The target, a MarR-family DNA-binding transcriptional regulator from Actinomycetota: MGTSEERELVGQWRELMTCYNKVACDLDRELQDQHGLGLSEFEALDRLIESGQEKLRMHELAEGMYLSQSAFSRTVARLERAGLVGRSMCMDDRRAMFVKPTDDGRARHAEARDTHRKVLGHHLG

The starting binder, an antibody Fv: VH: QVQLVQSGAEVKKPGASVKVSCKASGYNFLKLHINWVRQAPGQGLEWMGDIDPGDGSTQYDKKFQGRVTMTRDTSISTAYMELSRLRSDDTAVYYCARYSLIESWPVGMDVWGQGTTVTVSS VL: DIQMTQSPSFLSASVGDRVTITCRASYGNEINLAWYQQKPEKAPKRLIFAASILDSGVPSRFSGSGSGTEFTLTISSLQPEDFATYYCQQDDGLSWTFGQGTKLEIK

Here is the predicted structure of the unmutated complex.
């Protein structure tokens, strides 16, 4: 346990945090300003559409997002309020809930995807 | 057995505060939001707000913003609702209730506490 | 905020009658709707969630239907224990609102 080694580890951690926060802040700002989407909303749409499936189980979408239950449900609710996704419930014994992009959601995603990739390229490229 | 058990009736004067407790048992307290709903005599149900017991985050209805505080103590699986600057029209039965979930989506309130009567009178 | 309007506010009926209570949202799409029964001096009890799914232990004479902004609770043949006040409640993931209630009494 060396104080020099500890200082280096903490420094590396702080650099990762700084880089993440700068990129996430820019992504959130640009997505909001140009497309009216928060970063979490875009990430949900991107994951939903890039899955290649017509729709996802709600829990499948949640698994990849690293959000609390309430943050996740609010993200989906904001997308639904905006007309970008729809939810449906299977009425059989399983009681599954699905989420599917709308035509407007696909269109908004296509435009926002370009902005997202440009911001990423600017910071990480 | 899933239960929510609330603290007993309170009589308060205008201007005072009241703090109602709601003890959960029979399930993982950290997994489901606790809601607070009140009902004035002869009136309907009025949602006040909720708390996520996992991280303590809260959401309050606009009518109560600035007067209500919802907290929890995870070590004893208990949620609390405190209402300040009480008025006579705050006389009501106060309920706690948990949400139930399907696939991480809330689908209403499946378990309710027995209610706590709060009377505010001069 | 979404407003929920129940109709009727008051209903008088006899044992054996078929009863329908309607709940209408002021706006919204894909509203997650629950129905509750409340007897005097008791906490509400959820009967139906997601518009049409019965809670465990709820008699099959209760049914729910509807989508969009208009929802219906039906009791196909009233029993003596069904006289109570009924509330709808919407949950759109962002806000929660109860209807004003429907008091169902014996004729």
């Amino acid at each position: 346990m060396g104080t020099s080694e500890e200082r280096e580890l903490v420094g590396q951690w702080r650099e990762l945090m700084t880089c993440y926060n700068k990129v996430a802040c820019d992504l959130d700002r640009e997505l909001q300003d140009q497309h009216g989407l928060g970063l979490s909303e875009f990430e949900a749409l991107d994951r939903l559409i890039e899955s290649g499936q017509e729709k996802l189980r709600m829990h499948e979408l949640a698994e990849g997002m690293y959000l609390s239950q309430s943050a996740f449900s609010r993200t989906v609710a904001r997308l639904e309020r905006a007309g970008l996704v729809g939810r449906s419930m299977c009425m059989d014994d399983r009681r599954a809930m699905f989420v599917k992009p709308t035509d407007d959601g696909r269109a908004r995603h296509a435009e926002a995807r370009d902005t997202h990739r440009k911001v990423l390229g600017h910071h990480l490229g | 057995q899933v239960q929510l058990v609330q603290s007993g009736a309170e009589v308060k004067k205008p201007g005072a505060s009241v703090k109602v407790s709601c003890k959960a048992s029979g399930y993982n307290f950290l997994k489901l939001h606790i809601n607070w709903v009140r009902q004035a005599p002869g009136q309907g149900l009025e949602w006040m707000g909720d708390i996520d017991p996992g991280d303590g985050s809260t959401q309050y209805d606009k009518k109560f913003q600035g007067r209500v505080t919802m907290t929890r103590d995870t070590s004893i699986s208990t949620a609390y609702m405190e209402l300040s600057r009480l008025r006579s029209d705050d006389t009501a039965v106060y309920y706690c209730a948990r949400y139930s979930l399907i696939e991480s989506w809330p689908v209403g309130m499946d378990v309710w506490g027995q209610g706590t009567t709060v009377t505010v009178s001069s | 905020d979404i407003q929920m309007t129940q109709s009727p506010s008051f209903l008088s009926a006899s044992v054996g009658d078929r009863v329908t209570i309607t709940c209408r949202a002021s706006y919204g799409n894909e509203i997650n709707l629950a129905w509750y029964q409340q007897k005097p001096e008791k906490a509400p009890k959820r009967l139906i969630f997601a518009a049409s799914i019965l809670d465990s232990g709820v008699p099959s004479r209760f049914s729910g239907s509807g989508s969009g902004t208009e929802f219906t609770l039906t009791i196909s043949s009233l029993q003596p224990e069904d006289f109570a006040t009924y509330y709808c409640q919407q949950d759109d993931g962002l806000s929660w609102t109860f209807g004003q209630g429907t008091k169902l009494e014996i004729k």

Every structure and binding outcome here is a computational prediction, and none comes from an experiment. Residues are numbered sequentially along each chain, without an antibody numbering scheme.

The site spans the target's helical residues M58, H59 and Q69 to R81, strand residues R87 to M89 and M97, and nearby loops. In the starting model, heavy-chain CDR-H3 reaches across these elements: its E103 forms a salt bridge with target R57, and its W105 lies against both helix and strand. The light chain meets target A77, E80, R81, R87 and M89. Each variant is compared with the template, meaning the best design up to that point.

## Variant 1: heavy-chain W105Q/light-chain L94D

Heavy-chain W105 rests against target M58, S73, V76, A77, R87 and M97, while light-chain L94 touches target A77 and R81. Once W105Q/L94D is introduced, the predicted interaction weakens, and the template is kept. The variant cannot be placed reliably on the target, so its contacts are unknown. Losing the indole from a largely hydrophobic patch is a plausible cause, but the effects of the two mutations cannot be separated.

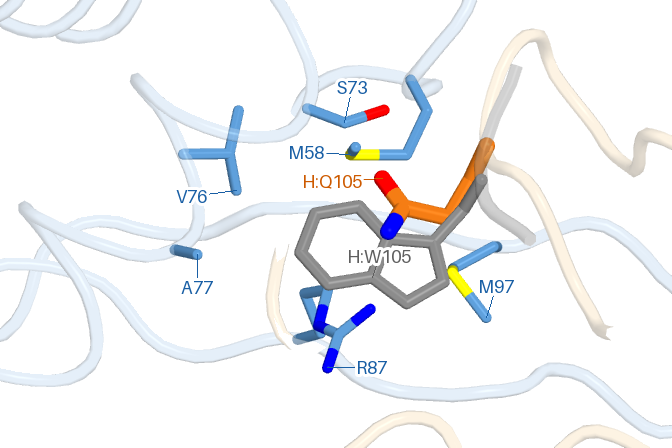
Heavy-chain W105Q, with the old side chain in gray, the new one in orange, and target M58, S73, V76, A77, R87 and M97 in blue. In every panel, a dashed line is a polar contact in that particular model; some don't hold up in repeat predictions, and the text doesn't count them.

## Variant 2: light-chain D91F

Light-chain D91, in CDR-L3, has no consistent contact with the target. With D91F, the binder is predicted to hold the target far more firmly, and this variant becomes the template.

The new ring sits against target S73. Elsewhere, light-chain N29 gains a hydrogen bond to target E80, light-chain I31 meets target R87, and heavy-chain I102 reaches target M97. The losses include hydrogen bonds from heavy-chain H33 to target Q69 and from the light-chain E30 backbone to target R87. Phenylalanine probably fills space at the interface while removing a charge that had no target partner.

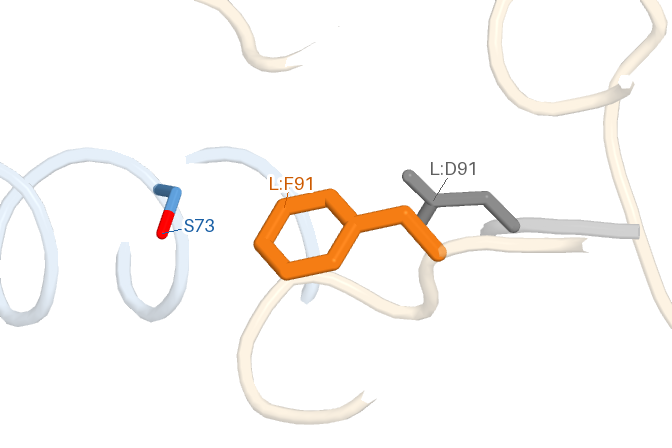
Light-chain D91F with target S73.

## Variant 3: light-chain N32T

In CDR-L1, light-chain N32 hydrogen-bonds to target R87. After N32T, the binder shows a loss in predicted affinity, so the template stands. Threonine only grazes R87, suggesting that its shorter, branched side chain cannot put an oxygen where the arginine can use it.

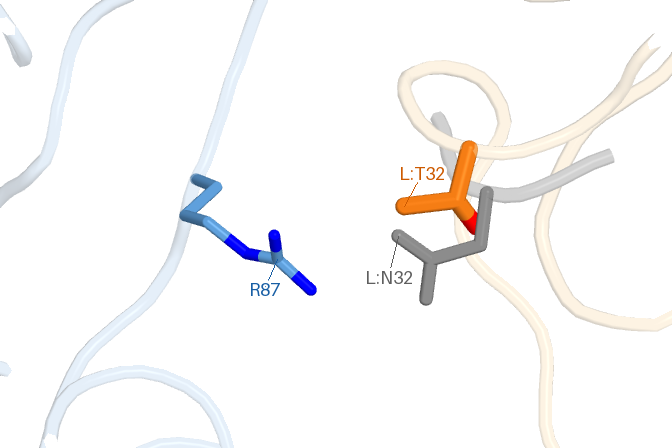
Light-chain N32T with target R87.

## Variant 4: heavy-chain I102L

Heavy-chain I102, in CDR-H3, lies against target M89, R95 and M97. The I102L variant is predicted to bind the target better, and the mutation is carried forward.

Leucine keeps the R95 and M97 contacts, while light-chain S52 gains a hydrogen bond to target R94 and light-chain L94 meets target R74. The two isomers are similar in size and hydrophobicity, so the gain likely comes from shape: moving the branch away from the backbone may let the Fv settle differently.

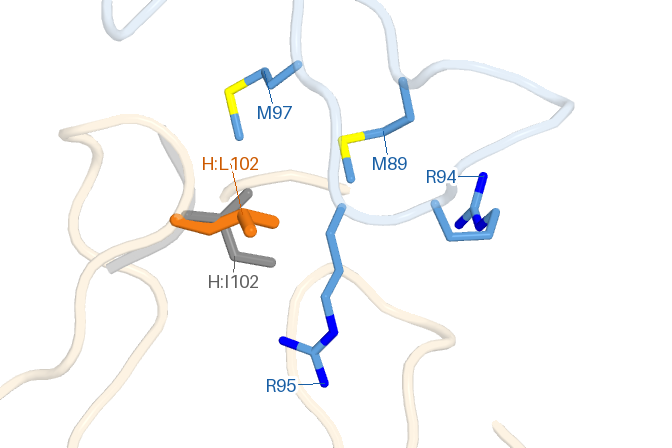
Heavy-chain I102L with target M89, R94, R95 and M97.

## Variant 5: light-chain D92W

Light-chain D92, in CDR-L3, forms a salt bridge with target R81 in the starting design but only brushes target A77 in the template. Predicted binding is greatly diminished by D92W, and the template is unchanged.

Tryptophan leans on target R81, which loses its contact with light-chain Y27. The hydrogen bond from light-chain N29 to target E80 also goes, although heavy-chain H33 and D52 gain hydrogen bonds to target S70. Added bulk may shift the Fv, and losing a negative charge near an arginine-rich surface may also be costly.

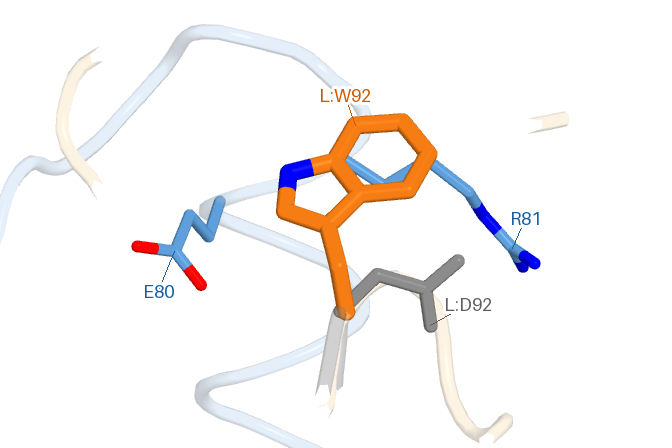
Light-chain D92W with target E80 and R81, the old binder superimposed on the new pose.

## Variant 6: heavy-chain L101R

Heavy-chain L101, in CDR-H3, makes only glancing contact with target Q69. Following L101R, the binder is expected to bind much more weakly, and leucine stays.

Arginine lies along Q69 and hydrogen-bonds to it. However, heavy-chain Y99 and W105 lose their contacts with target Q69 and M58, respectively, and light-chain N32 loses its bond to target R87. The long cationic side chain seems to gain its own contact at the expense of more useful ones.

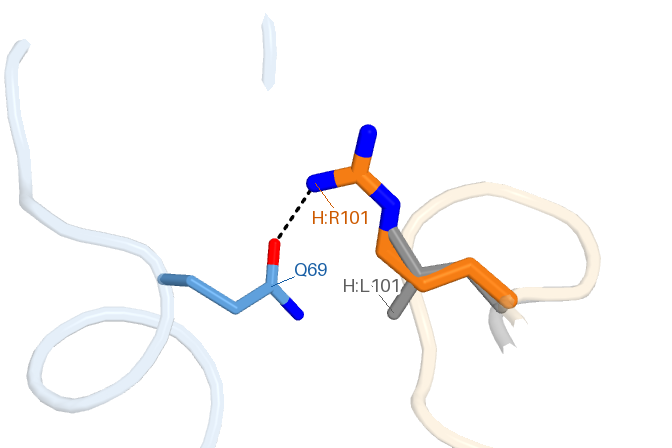
Heavy-chain L101R with target Q69.

## Variant 7: light-chain S52E

Light-chain S52, in CDR-L2, hydrogen-bonds to R94 in a target loop. Once S52E is introduced, the modelled interaction persists at about the same strength, and the template is retained.

Despite its complementary charge, glutamate hardly reaches R94. Heavy-chain L102 picks up target M89, and heavy-chain E103 gains a hydrogen bond to target H59. These may offset the lost serine bond, or that bond may contribute little.

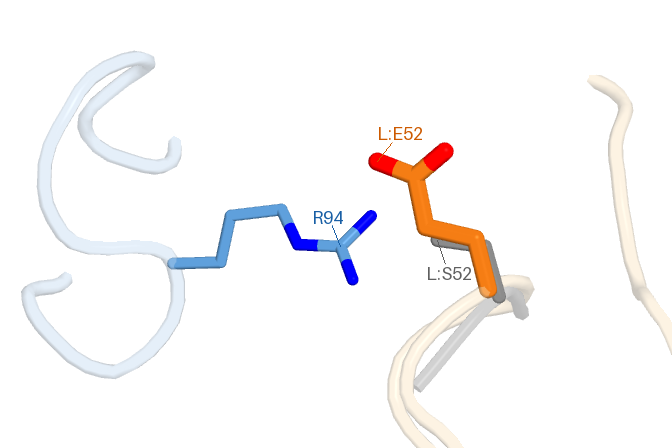
Light-chain S52E with target R94.

## Variant 8: light-chain N32D/L94Y

Light-chain N32 hydrogen-bonds to target R87, and light-chain L94, in CDR-L3, rests on target R74. With N32D/L94Y, the binder is predicted to hold the target more firmly, and both mutations enter the template.

Aspartate forms a salt bridge with R87, though it also sits near the like charge of target E80. Tyrosine keeps the R74 contact. Target H59 gains hydrogen bonds with heavy-chain E103, including a backbone pairing, and contact with heavy-chain S104. The salt bridge may outweigh the repulsion, and an aromatic face suits an arginine neighbour, but neither mutation is tested alone, so the credit belongs to the pair.

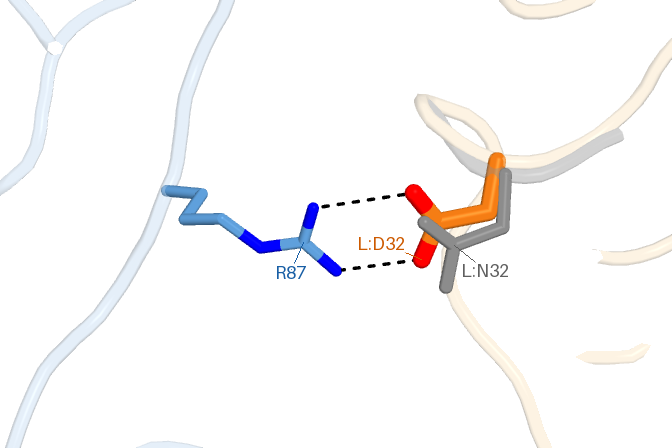
Light-chain N32D with target R87.

## Variant 9: light-chain F91R

Light-chain F91 sits against target S73. After F91R, the binder shows a large loss in computed affinity, and the template keeps phenylalanine.

Arginine hydrogen-bonds to S73. Heavy-chain Y99 and L101 gain contacts with target Q69, but heavy-chain S104 lets go of target H59 and Q69. Since both aspartate and arginine fare much worse than phenylalanine, this position probably favors nonpolar packing over a charge of either sign.

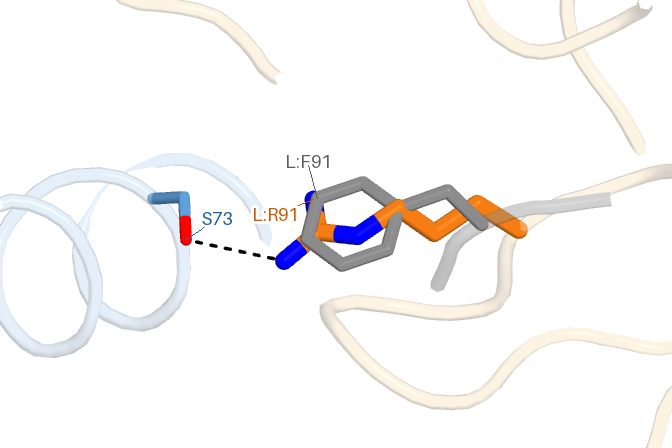
Light-chain F91R with target S73.

## Variant 10: heavy-chain Y99H

Heavy-chain Y99, near the base of CDR-H3, leans on target Q69. The Y99H variant is predicted to bind about the same and is not carried forward. The smaller ring only skims Q69, and the backbone of heavy-chain S104 loses its hydrogen bond to that residue. These contacts with Q69 appear to add little.

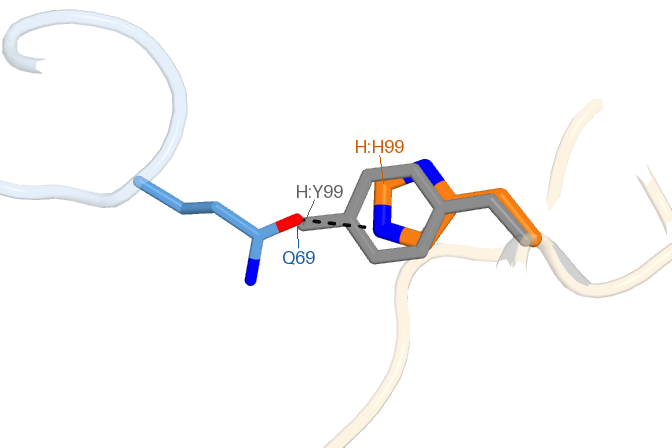
Heavy-chain Y99H with target Q69.

## Variant 11: heavy-chain S104Y

Heavy-chain S104, in CDR-H3, touches target H59 and hydrogen-bonds through its backbone to target Q69. Modelled binding is diminished by S104Y, so serine stays.

Tyrosine reaches target A62, Q69 and F72 and hydrogen-bonds to the backbone of target L67. Next door, heavy-chain E103 loses its backbone pairing with target H59. Making room for the ring may pull the loop out of register, at a cost the added contacts do not repay.

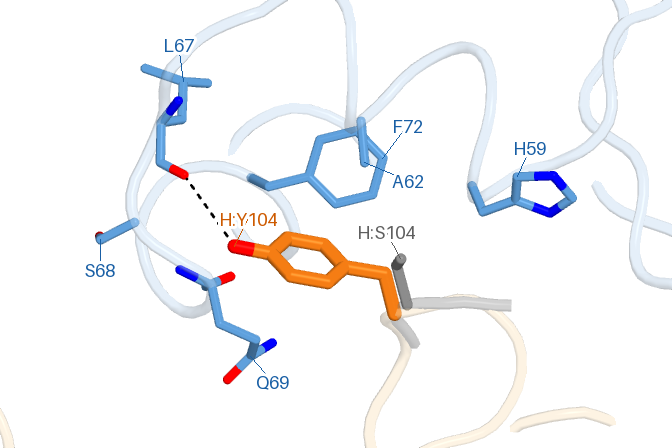
Heavy-chain S104Y with target H59, A62, L67, S68, Q69 and F72.

## Variant 12: light-chain D92M

Light-chain D92 still has only marginal contact with target A77. Following D92M, the binder is predicted to bind far more weakly, and the template stands.

No dependable pose emerges, so contacts cannot explain the result. Flexible methionine and bulky tryptophan both do badly here, which suggests that aspartate's charge or small, polar character matters more than its direct contacts imply.

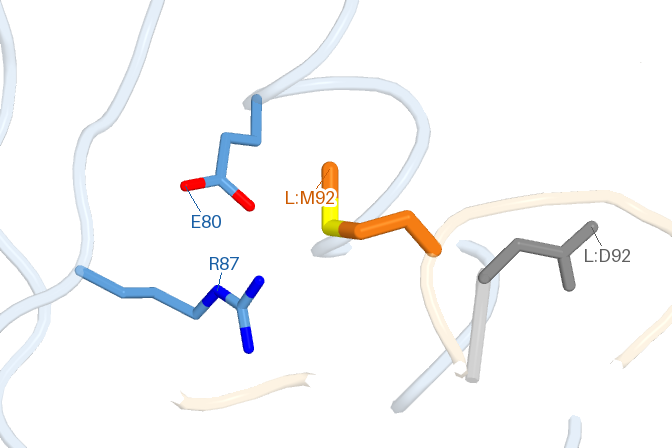
Light-chain D92M with target E80 and R87.

## Variant 13: light-chain F49Y

Light-chain F49 is a framework residue that just reaches target R95. Once F49Y is introduced, the predicted interaction is essentially unaltered, and the template is kept. Tyrosine hydrogen-bonds to R95, but this may simply replace a bond to water, with little net gain.

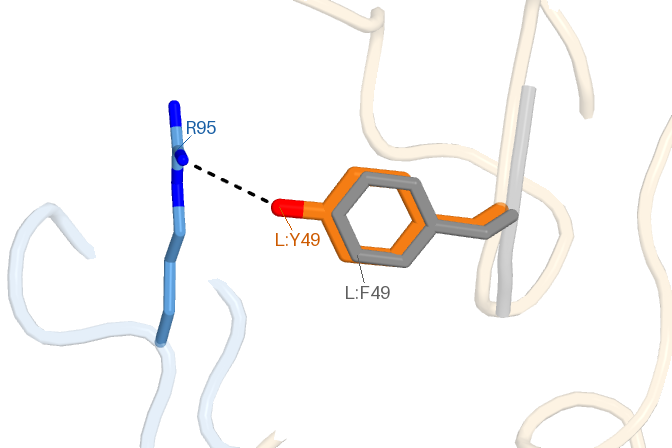
Light-chain F49Y with target R95.

## Variant 14: heavy-chain L102E

In the current template, heavy-chain L102 contacts target M89 and R95. With L102E, the binder is expected to hold the target about as firmly, and leucine is retained.

Glutamate forms a salt bridge with R95 and touches target M97, while light-chain E30 and A50 take up target M89. Heavy-chain E103 and W105 lose target A96 and M97, respectively, and light-chain G93 loses its backbone bond to target R74. The gains and losses apparently cancel.

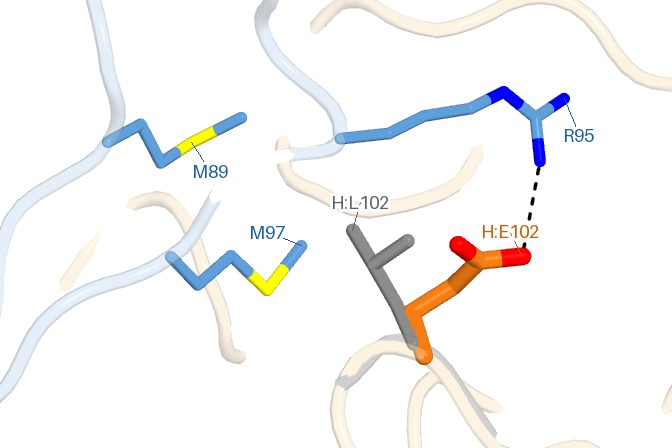
Heavy-chain L102E with target M89, R95 and M97.

## Variant 15: light-chain I31F

Light-chain I31, in CDR-L1, covers target strand residues R87, S88, M89 and M97. After I31F, predicted affinity is roughly level with that of the template, which stays in place. Phenylalanine covers the same residues, suggesting that this surface accepts a larger hydrophobic group without rewarding it.

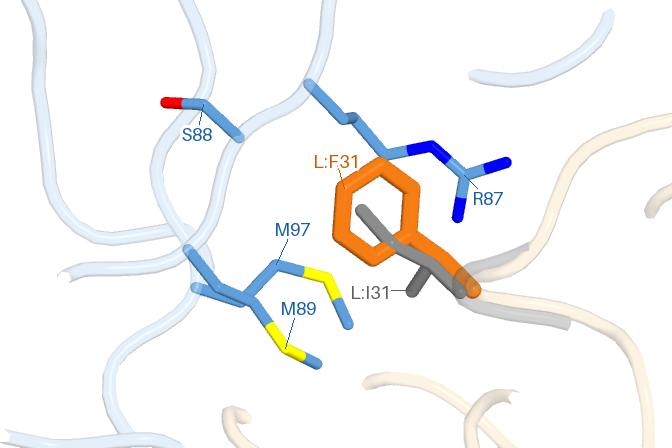
Light-chain I31F with target R87, S88, M89 and M97.

## The final design and the target's preferences

The best design is variant 8, which carries heavy-chain I102L and light-chain N32D/D91F/L94Y. It is predicted to bind far better than the starting design, and its interface is modelled with confidence.

Its sequence: VH: QVQLVQSGAEVKKPGASVKVSCKASGYNFLKLHINWVRQAPGQGLEWMGDIDPGDGSTQYDKKFQGRVTMTRDTSISTAYMELSRLRSDDTAVYYCARYSLLESWPVGMDVWGQGTTVTVSS VL: DIQMTQSPSFLSASVGDRVTITCRASYGNEIDLAWYQQKPEKAPKRLIFAASILDSGVPSRFSGSGSGTEFTLTISSLQPEDFATYYCQQFDGYSWTFGQGTKLEIK

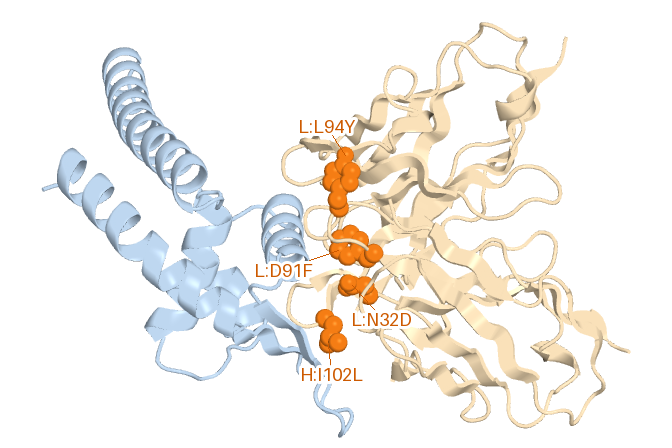
The final complex, with the target in pale blue, the binder in pale orange, and side chains that differ from the start as orange spheres.

The predictions favor an interface built around heavy-chain CDR-H3, with E103 engaging target R57 and H59, a small residue at 104, and W105 on the patch around target M58, V76 and M97. The case for E103 and W105 rests mainly on their contacts, since neither is mutated alone. At heavy-chain 102, leucine is preferred to isoleucine, and glutamate does about as well as leucine.

On the light chain, the predictions most strongly favor phenylalanine at 91, against target S73, and aspartate at 92. They also favor a side chain at 32 that can bond to target R87, with D32 and Y94 the best combination seen. Light-chain 31 accepts either isoleucine or phenylalanine, and the mutations tried at light-chain 49 and 52 and heavy-chain 99 make little difference.

The models argue against a charge at light-chain 91, large hydrophobic residues at light-chain 92, threonine at light-chain 32, arginine at heavy-chain 101 and a bulky ring at heavy-chain 104. A new hydrogen bond or salt bridge is not enough to improve predicted binding, particularly when it costs CDR-H3 its existing contacts.